Scientist: The binder covers a surface of helix, strand and loop on a GIY-YIG domain-containing protein from the Patescibacteria group.

The target is: MEGCVYILNTANGNKYIGSTINIERRYNEHAAGKVFSTKNKLPVTLIAFRKFSDVREAAMWEKKYKRSHGQLERDLKKGILVLTPQSKLRPDALPAGQSPLGGARP

The starting nanobody, numbered sequentially, is: QVQLQESGGGLVQPGGSLRLSCAASGSIDDFFLVGWYRQVPGKERELVATITRGGVTNFADSARGRFTISRGNAKNTVYLQMNNLKPEDTAVYYCWSLSLGGGPKVTWGQGTQVTVSS

Predicted structure:
């Protein structure tokens, strides 16, 4: 069964890390104030997510990212997670494995 | 690929109202999440309002109670109704969407200027 790790920004500026089998349903629950851990921190925005073919691996990575925000920041910069525009306040998301501030063009 | 076109911006006096539109070139039923952001020159973009496919809305504190967001599915358009506008609401307003069909896709509009001045 597929799964997803997702990262929300909450109203107080902190990140929330979760995992789910259905990101649309889970985001709707957060946004509707139905999730205890975020109901008092609305609005929430979806800043990044990472798909896995196995939901158990998603749950493992949720724990890894909760334990190490440094690991999360590195994986965000490497393009391992899919970024939304809200992650950088810019319309362009970074392609996987690339930086927008790369060197000279060919 | 779906494109987004904002409209409805302009100059309005304090206390006035504007209705912004975000027209999609395809069906908005494919959008998991749609939002409106604004940017004041020299500042980062800030969230104004979001709406999900199921109609769940969220608002920034600065917008709560004055703004509403809605979906016009028959016209493939998302609306931001802004009432009781204040000079602090002056900004470029951007529409943004995320769809998940066929893989994650993010789309931005080009922005529409809202100016609240006497």
């Amino acid at each position: 069964m597929e799964g997803c790790v997702y990262i929300l920004n909450t109203a107080n500026g902190n990140k929330y890390i979760g995992s789910t089998i259905n990101i649309e349903r889970r985001y709707n629950e957060h946004a509707a104030g139905k999730v205890f851990s975020t109901k008092n921190k609305l609005p929430v925005t979806l800043i990044a997510f990472r798909k896995f073919s196995d939901v158990r691996e998603a749950a493992m990575w949720e724990k890894k990212y909760k334990r190490s925000h440094g690991q999360l920041e590195r994986d965000l910069k490497k393009g391992i997670l899919v970024l939304t525009p809200q992650s950088k306040l810019r319309p362009d998301a970074l392609p996987a494995g690339q930086s927008p501030l790369g060197g000279a063009r060919p | 690929q779906v494109q987004l076109q904002e409209s409805g911006g302009g100059l309005v006096q304090p206390g006035g109202s504007l209705r912004l539109s975000c027209a999609a070139s395809g069906s908005i039923d494919d959008f998991f999440l749609v939002g409106w952001y604004r940017q004041v020159p020299g500042k980062e973009r800030e969230l104004v309002a979001t709406i999900t496919r199921g109609g769940v809305t969220n608002f920034a504190d600065s917008a709560r109670g004055r703004f509403t967001i809605s979906r016009g599915n028959a016209k493939n358009t998302v609306y931001l109704q802004m009432n009781n506008l204040k000079p602090e609401d002056t900004a470029v307003y951007y529409c943004w969407s995320l769809s998940l069909g066929g893989g994650p896709k993010v789309t931005w509009g080009q922005g529409t200027q809202v100016t609240v001045s006497s």

How do they meet?

Colleague: Binder CDR1 and CDR2 sit mainly against the target helix carrying E24, Y27 and N28, while CDR3 and the framework cover target F49 and T84 to Q86. Every structure and outcome here is computed, not measured.

Scientist: Is predicted binding lower or higher after V34M/K105Y?

Colleague: Higher, so both enter the baseline. In CDR3, K105 has no steady contact, whereas Y105 lies against target F49, K51 and V82, a greasy patch that plausibly suits a ring. Position 34 in CDR1 makes no lasting contact either way, but the pose shifts, so it may contribute too.

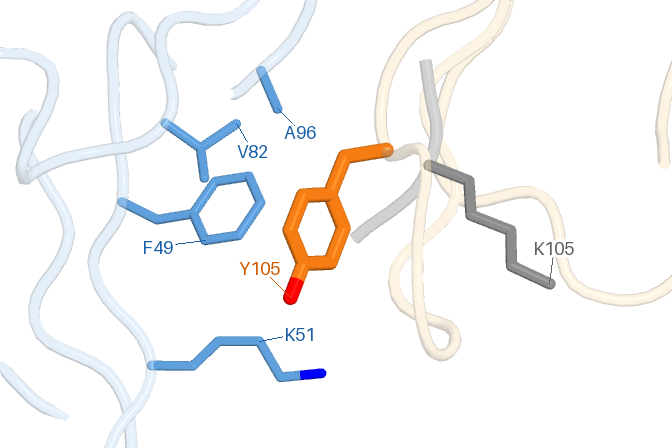
K105Y beside target F49, K51 and V82, with the old side chain gray, the new orange and target residues blue. The close-ups each come from a single predicted structure, whose polar contacts are dashed; only those that persist from model to model count as bonds in the text.

Scientist: L33H/T50H/W96E: keep or toss?

Colleague: Toss; predicted binding worsens sharply. In the baseline, L33 of CDR1 rests on target Y27, T50 of CDR2 hydrogen-bonds to target Q86, and W96 of CDR3 covers target P85 and Q86. The variant has no reliable pose, so I can only suspect that polar groups replace the two hydrophobic ones poorly.

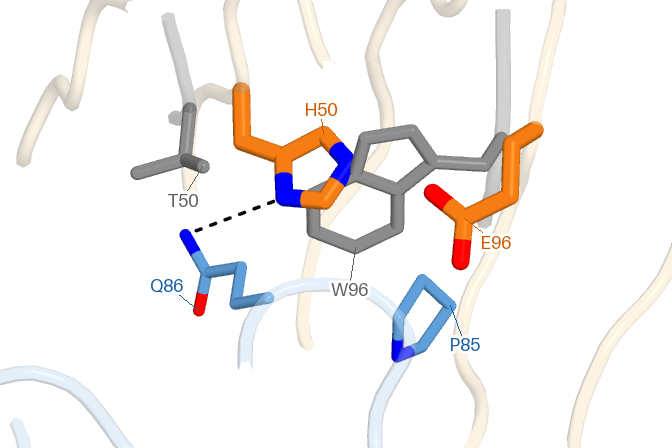
W96E and T50H near target P85 and Q86.

Scientist: Would you expect R53H/W96M/L98Y to bind less well than the baseline?

Colleague: Yes, much weaker binding is predicted. The changes replace CDR2's R53, salt-bridged to target E24, along with W96 and CDR3's L98, which touches target F49 and T84. Mostly neutral histidine is a poor salt-bridge partner, but without a trustworthy pose no single change can be blamed.

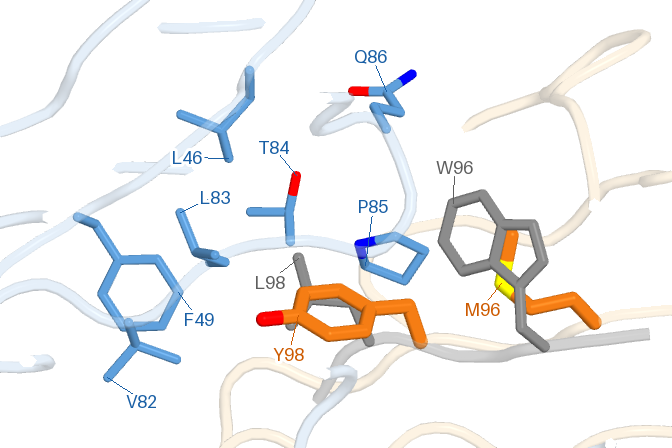
L98Y and W96M near target F49, T84, P85 and Q86.

Scientist: Does G54A/V56I/L98F help or hurt?

Colleague: It's predicted to help, and all three carry forward. In CDR2, A54 now brushes target N28, and I56 settles on target N28 and A31 where valine only grazed A31. F98 keeps leucine's contacts and adds target P85. Slightly larger nonpolar side chains seem to fill the interface better.

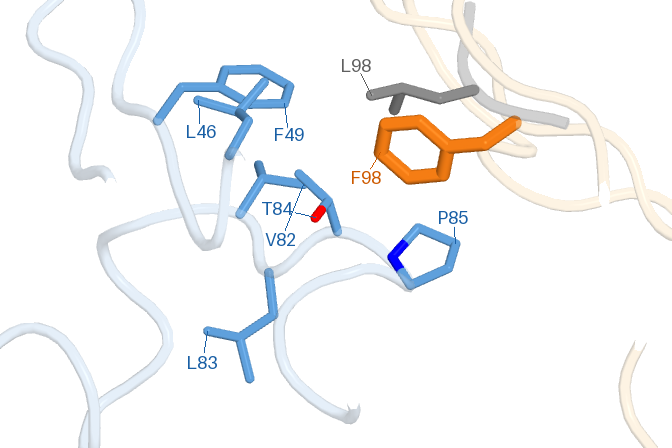
L98F beside target F49, T84 and P85.

Scientist: Does D30G/N58Q strengthen predicted binding?

Colleague: No, predicted binding gets weaker. In CDR2, Q58 keeps asparagine's hydrogen bond to target Y27 and trades contact with target T45 for a bond to the target's V44 backbone. Position 30 in CDR1 has no steady contact before or after, so the contacts don't explain the loss.

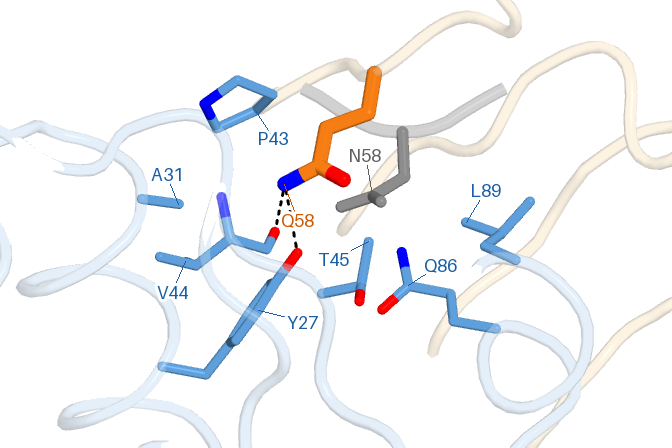
N58Q near target Y27, V44 and T45.

Scientist: Assume T50D/I56R is introduced. Is binding predicted to drop?

Colleague: Yes, it's predicted to drop. D50 retains threonine's hydrogen bond to target Q86, while R56 leaves target N28 and lies on A31 and A32. Both bring charge against neutral partners, which may cost more in shed water than it returns.

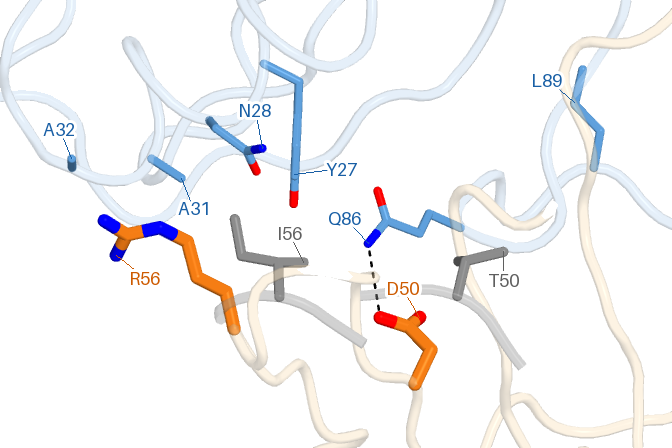
I56R and T50D near target N28, A31, A32 and Q86.

Scientist: And after N58Q/V106A, is predicted binding lower or higher?

Colleague: Higher, and both join the baseline. Q58 again bonds to target Y27 and the V44 backbone, now also touching A31 and P43. In CDR3, A106 meets target P85, which valine wasn't steadily reaching. As the pose shifts, framework Y37 replaces binder T50 in bonding to target Q86. N58Q's earlier loss may therefore reflect its companion, D30G.

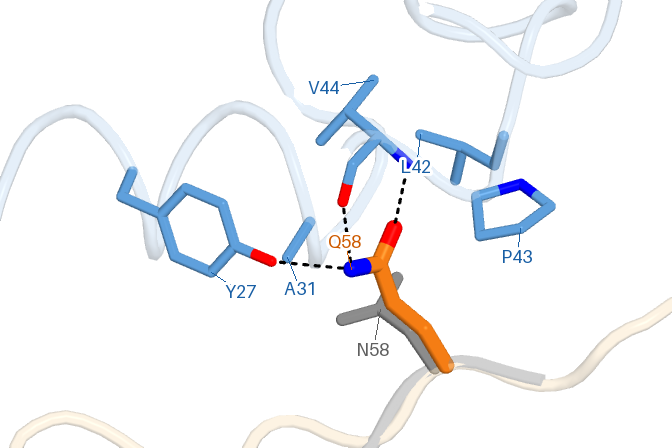
N58Q among target Y27, A31, P43 and V44.

Scientist: Keep or toss D29S/T57A?

Colleague: Toss; modelled binding falls steeply. Position 29 in CDR1 stays off the target, and position 57 in CDR2 loses only a glancing touch on target A31. The shifted pose also separates binder Y37 from its bond to target Q86, suggesting an indirect effect.

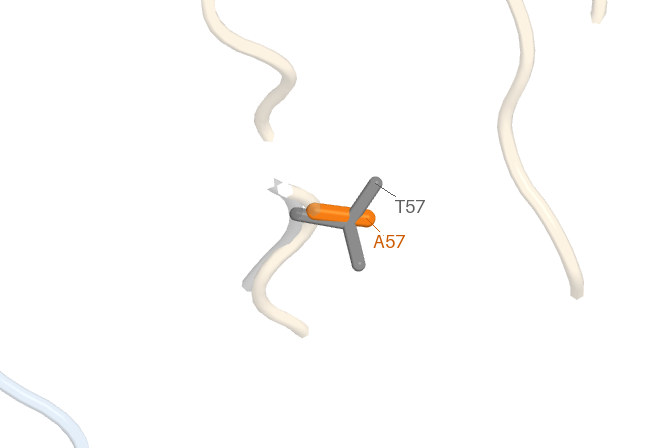
The T57A change in the binder.

Scientist: Would you expect F31I/T57A to bind less well?

Colleague: Yes, far weaker binding is expected. A57 again misses target A31. Position 31 in CDR1 has no steady contact with either side chain, but neighboring F32 leaves target L46. Perhaps F31 supports the loop's shape.

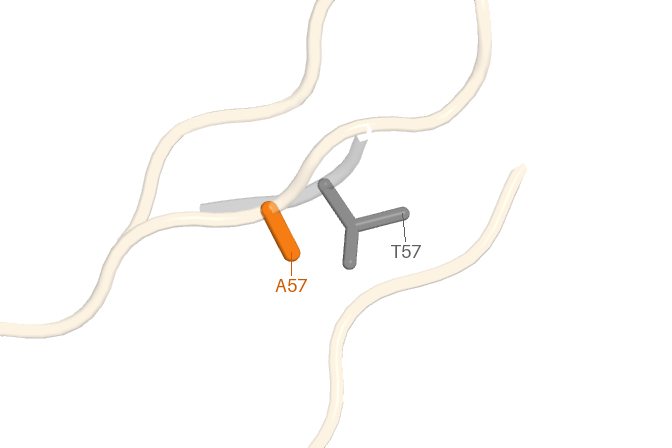
Binder position 57, showing T57A.

Scientist: Does D29S/D30G help or hurt?

Colleague: It hurts badly in the prediction. Neither position holds the target before or after, yet binder Y37 and T52 lose their hydrogen bonds to target Q86 and N28. The aspartates may organize CDR1, and glycine could loosen it.

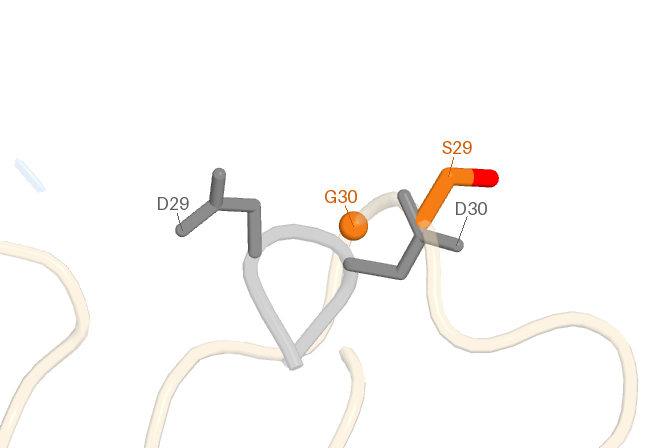
D30G and D29S in the binder.

Scientist: Does F31I/G102Y strengthen computed binding?

Colleague: No, computed binding gets much weaker. Neither position 31 nor CDR3's 102 has a lasting contact, old or new. Binder F32 again leaves target L46, consistent with F31 supporting it, though losing a flexible glycine could also matter.

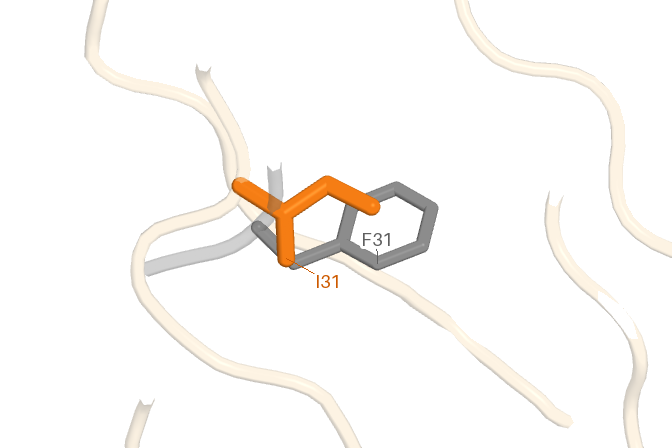
The F31I change in the binder.

Scientist: Suppose we introduce D30G/G103D. Is binding predicted to drop?

Colleague: Yes, by a lot. G30 remains off the target, and D103 in CDR3 only skims target A104, where glycine had no steady partner. CDR3 gains packing elsewhere, but binder Y37 and T52 lose their hydrogen bonds, which may outweigh it.

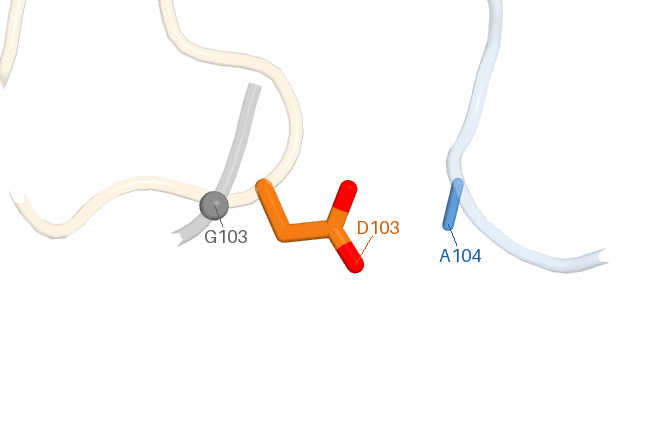
G103D beside target A104.

Scientist: Is predicted binding lower or higher with I56W/W96S?

Colleague: Lower. W56 keeps target A31 and A32, adds Y27 and hydrogen-bonds to N28, but S96 gives up tryptophan's contact with target Q86, and the binder sits differently. Losing that broad ring may be the cost, though crowding at 56 is possible too.

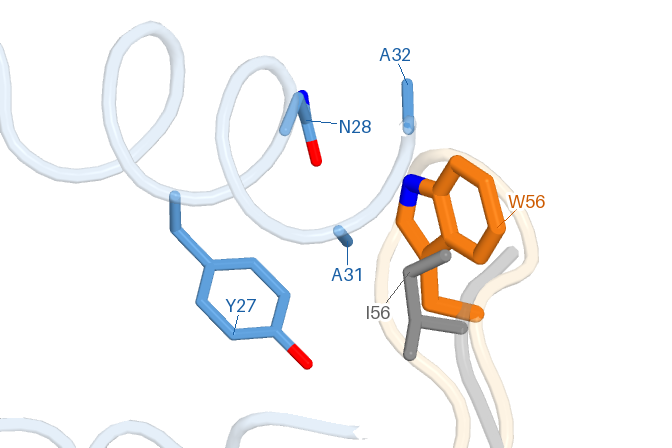
I56W among target Y27, N28, A31 and A32.

Scientist: F31I/T57A/G103D: keep or toss?

Colleague: Toss; predicted binding is far worse. None of the new side chains holds the target, and of the old ones only T57 grazed it. Binder Y37's bond to target Q86 and framework L47's contact with target P43 disappear, again suggesting indirect damage.

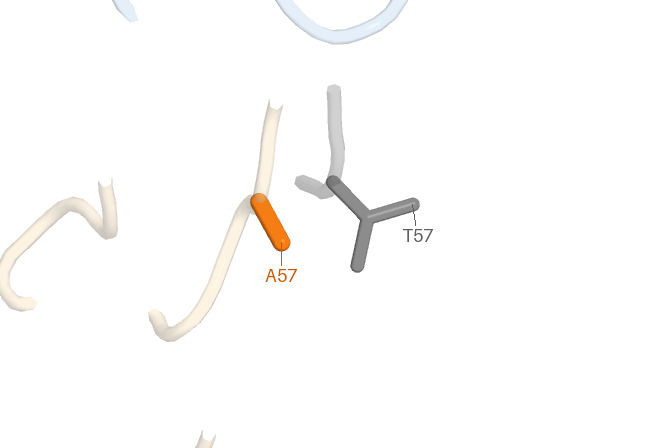
A close view of T57A.

Scientist: Is D30G/F31I/G103D expected to bind less well than the baseline?

Colleague: Yes, weaker binding is predicted. These positions lack steady contacts before and after, so contacts offer no explanation. The pose is different and the loss is smaller than with D30G/G103D alone, so the effects don't simply add.

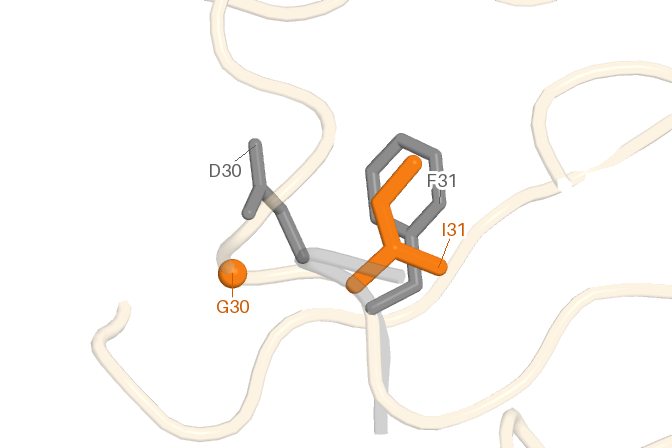
D30G and F31I in the binder.

Scientist: Does Q58I/L100A help or hurt?

Colleague: It's predicted to hurt greatly. Isoleucine can't make glutamine's hydrogen bonds to target Y27 and V44, and in a new pose it lands on target L89. In CDR3, A100 still touches target F49, as leucine does, and makes a backbone bond to target K51. I suspect the lost polar anchor, though the smaller alanine may share the blame.

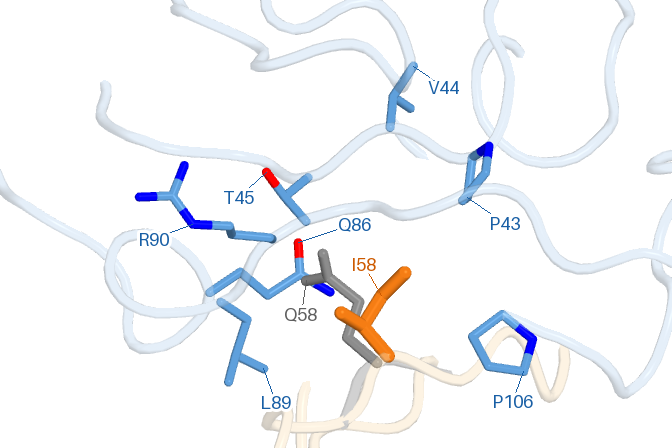
Q58I near target P43, V44 and L89.

Scientist: Does L33T/A54N strengthen modelled binding?

Colleague: No, predicted binding gets much weaker. T33 loses leucine's contact with target Y27, and N54, like alanine, only brushes target N28, whose hydrogen bond to binder T52 disappears. Shorter, polar threonine probably covers the tyrosine poorly, although the changes aren't separated.

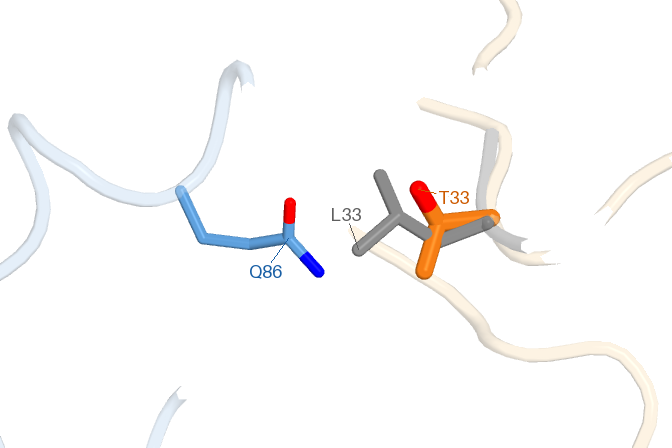
L33T with target Q86 nearby.

Scientist: Which design comes out best?

Colleague: The one carrying V34M/G54A/V56I/N58Q/L98F/K105Y/V106A. Its predicted binding is far better than the start's, with moderate confidence in the interface.

Its sequence is: QVQLQESGGGLVQPGGSLRLSCAASGSIDDFFLMGWYRQVPGKERELVATITRAGITQFADSARGRFTISRGNAKNTVYLQMNNLKPEDTAVYYCWSFSLGGGPYATWGQGTQVTVSS

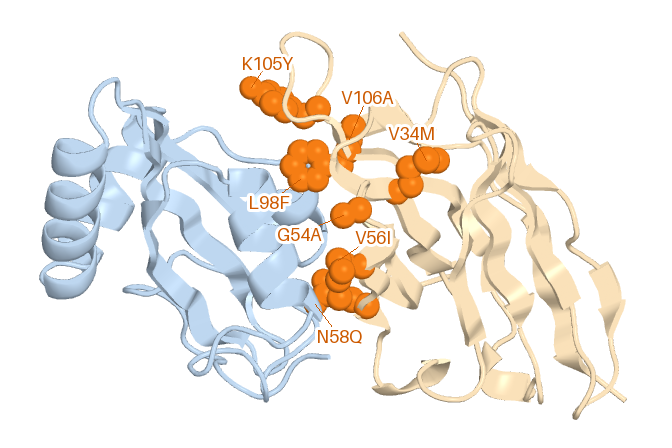
The final complex, with the target pale blue, the binder pale orange and side chains differing from the start as orange spheres.

Scientist: So what does this target want from a binder?

Colleague: The predictions favor hydrophobic cover with a few well-placed polar anchors, though the changes all come in groups, so individual preferences are inferred. On the helix side, binder F32 and L33 cover target Y27, and I56 fits target N28, A31 and A32. Binder R53 supplies a positive charge for target E24, T52 hydrogen-bonds to target N28, and Q58 bridges target Y27 and the V44 backbone.

On the other side, they favor aromatics at binder 37, 96 and 98 around target T84 to Q86, leucine at 100 against target F49, and small alanine at 106 against target P85. Binder Y105 arrives with a predicted gain but has no steady contact in the final model.

They argue against adding charge at binder 50 and 56 together, making 33 or 96 polar, or removing hydrogen bonding at 58. They also favor leaving binder D29, D30, F31, T57, G102 and G103 alone: these hardly touch the target, yet every variant that changes them is predicted to bind less well.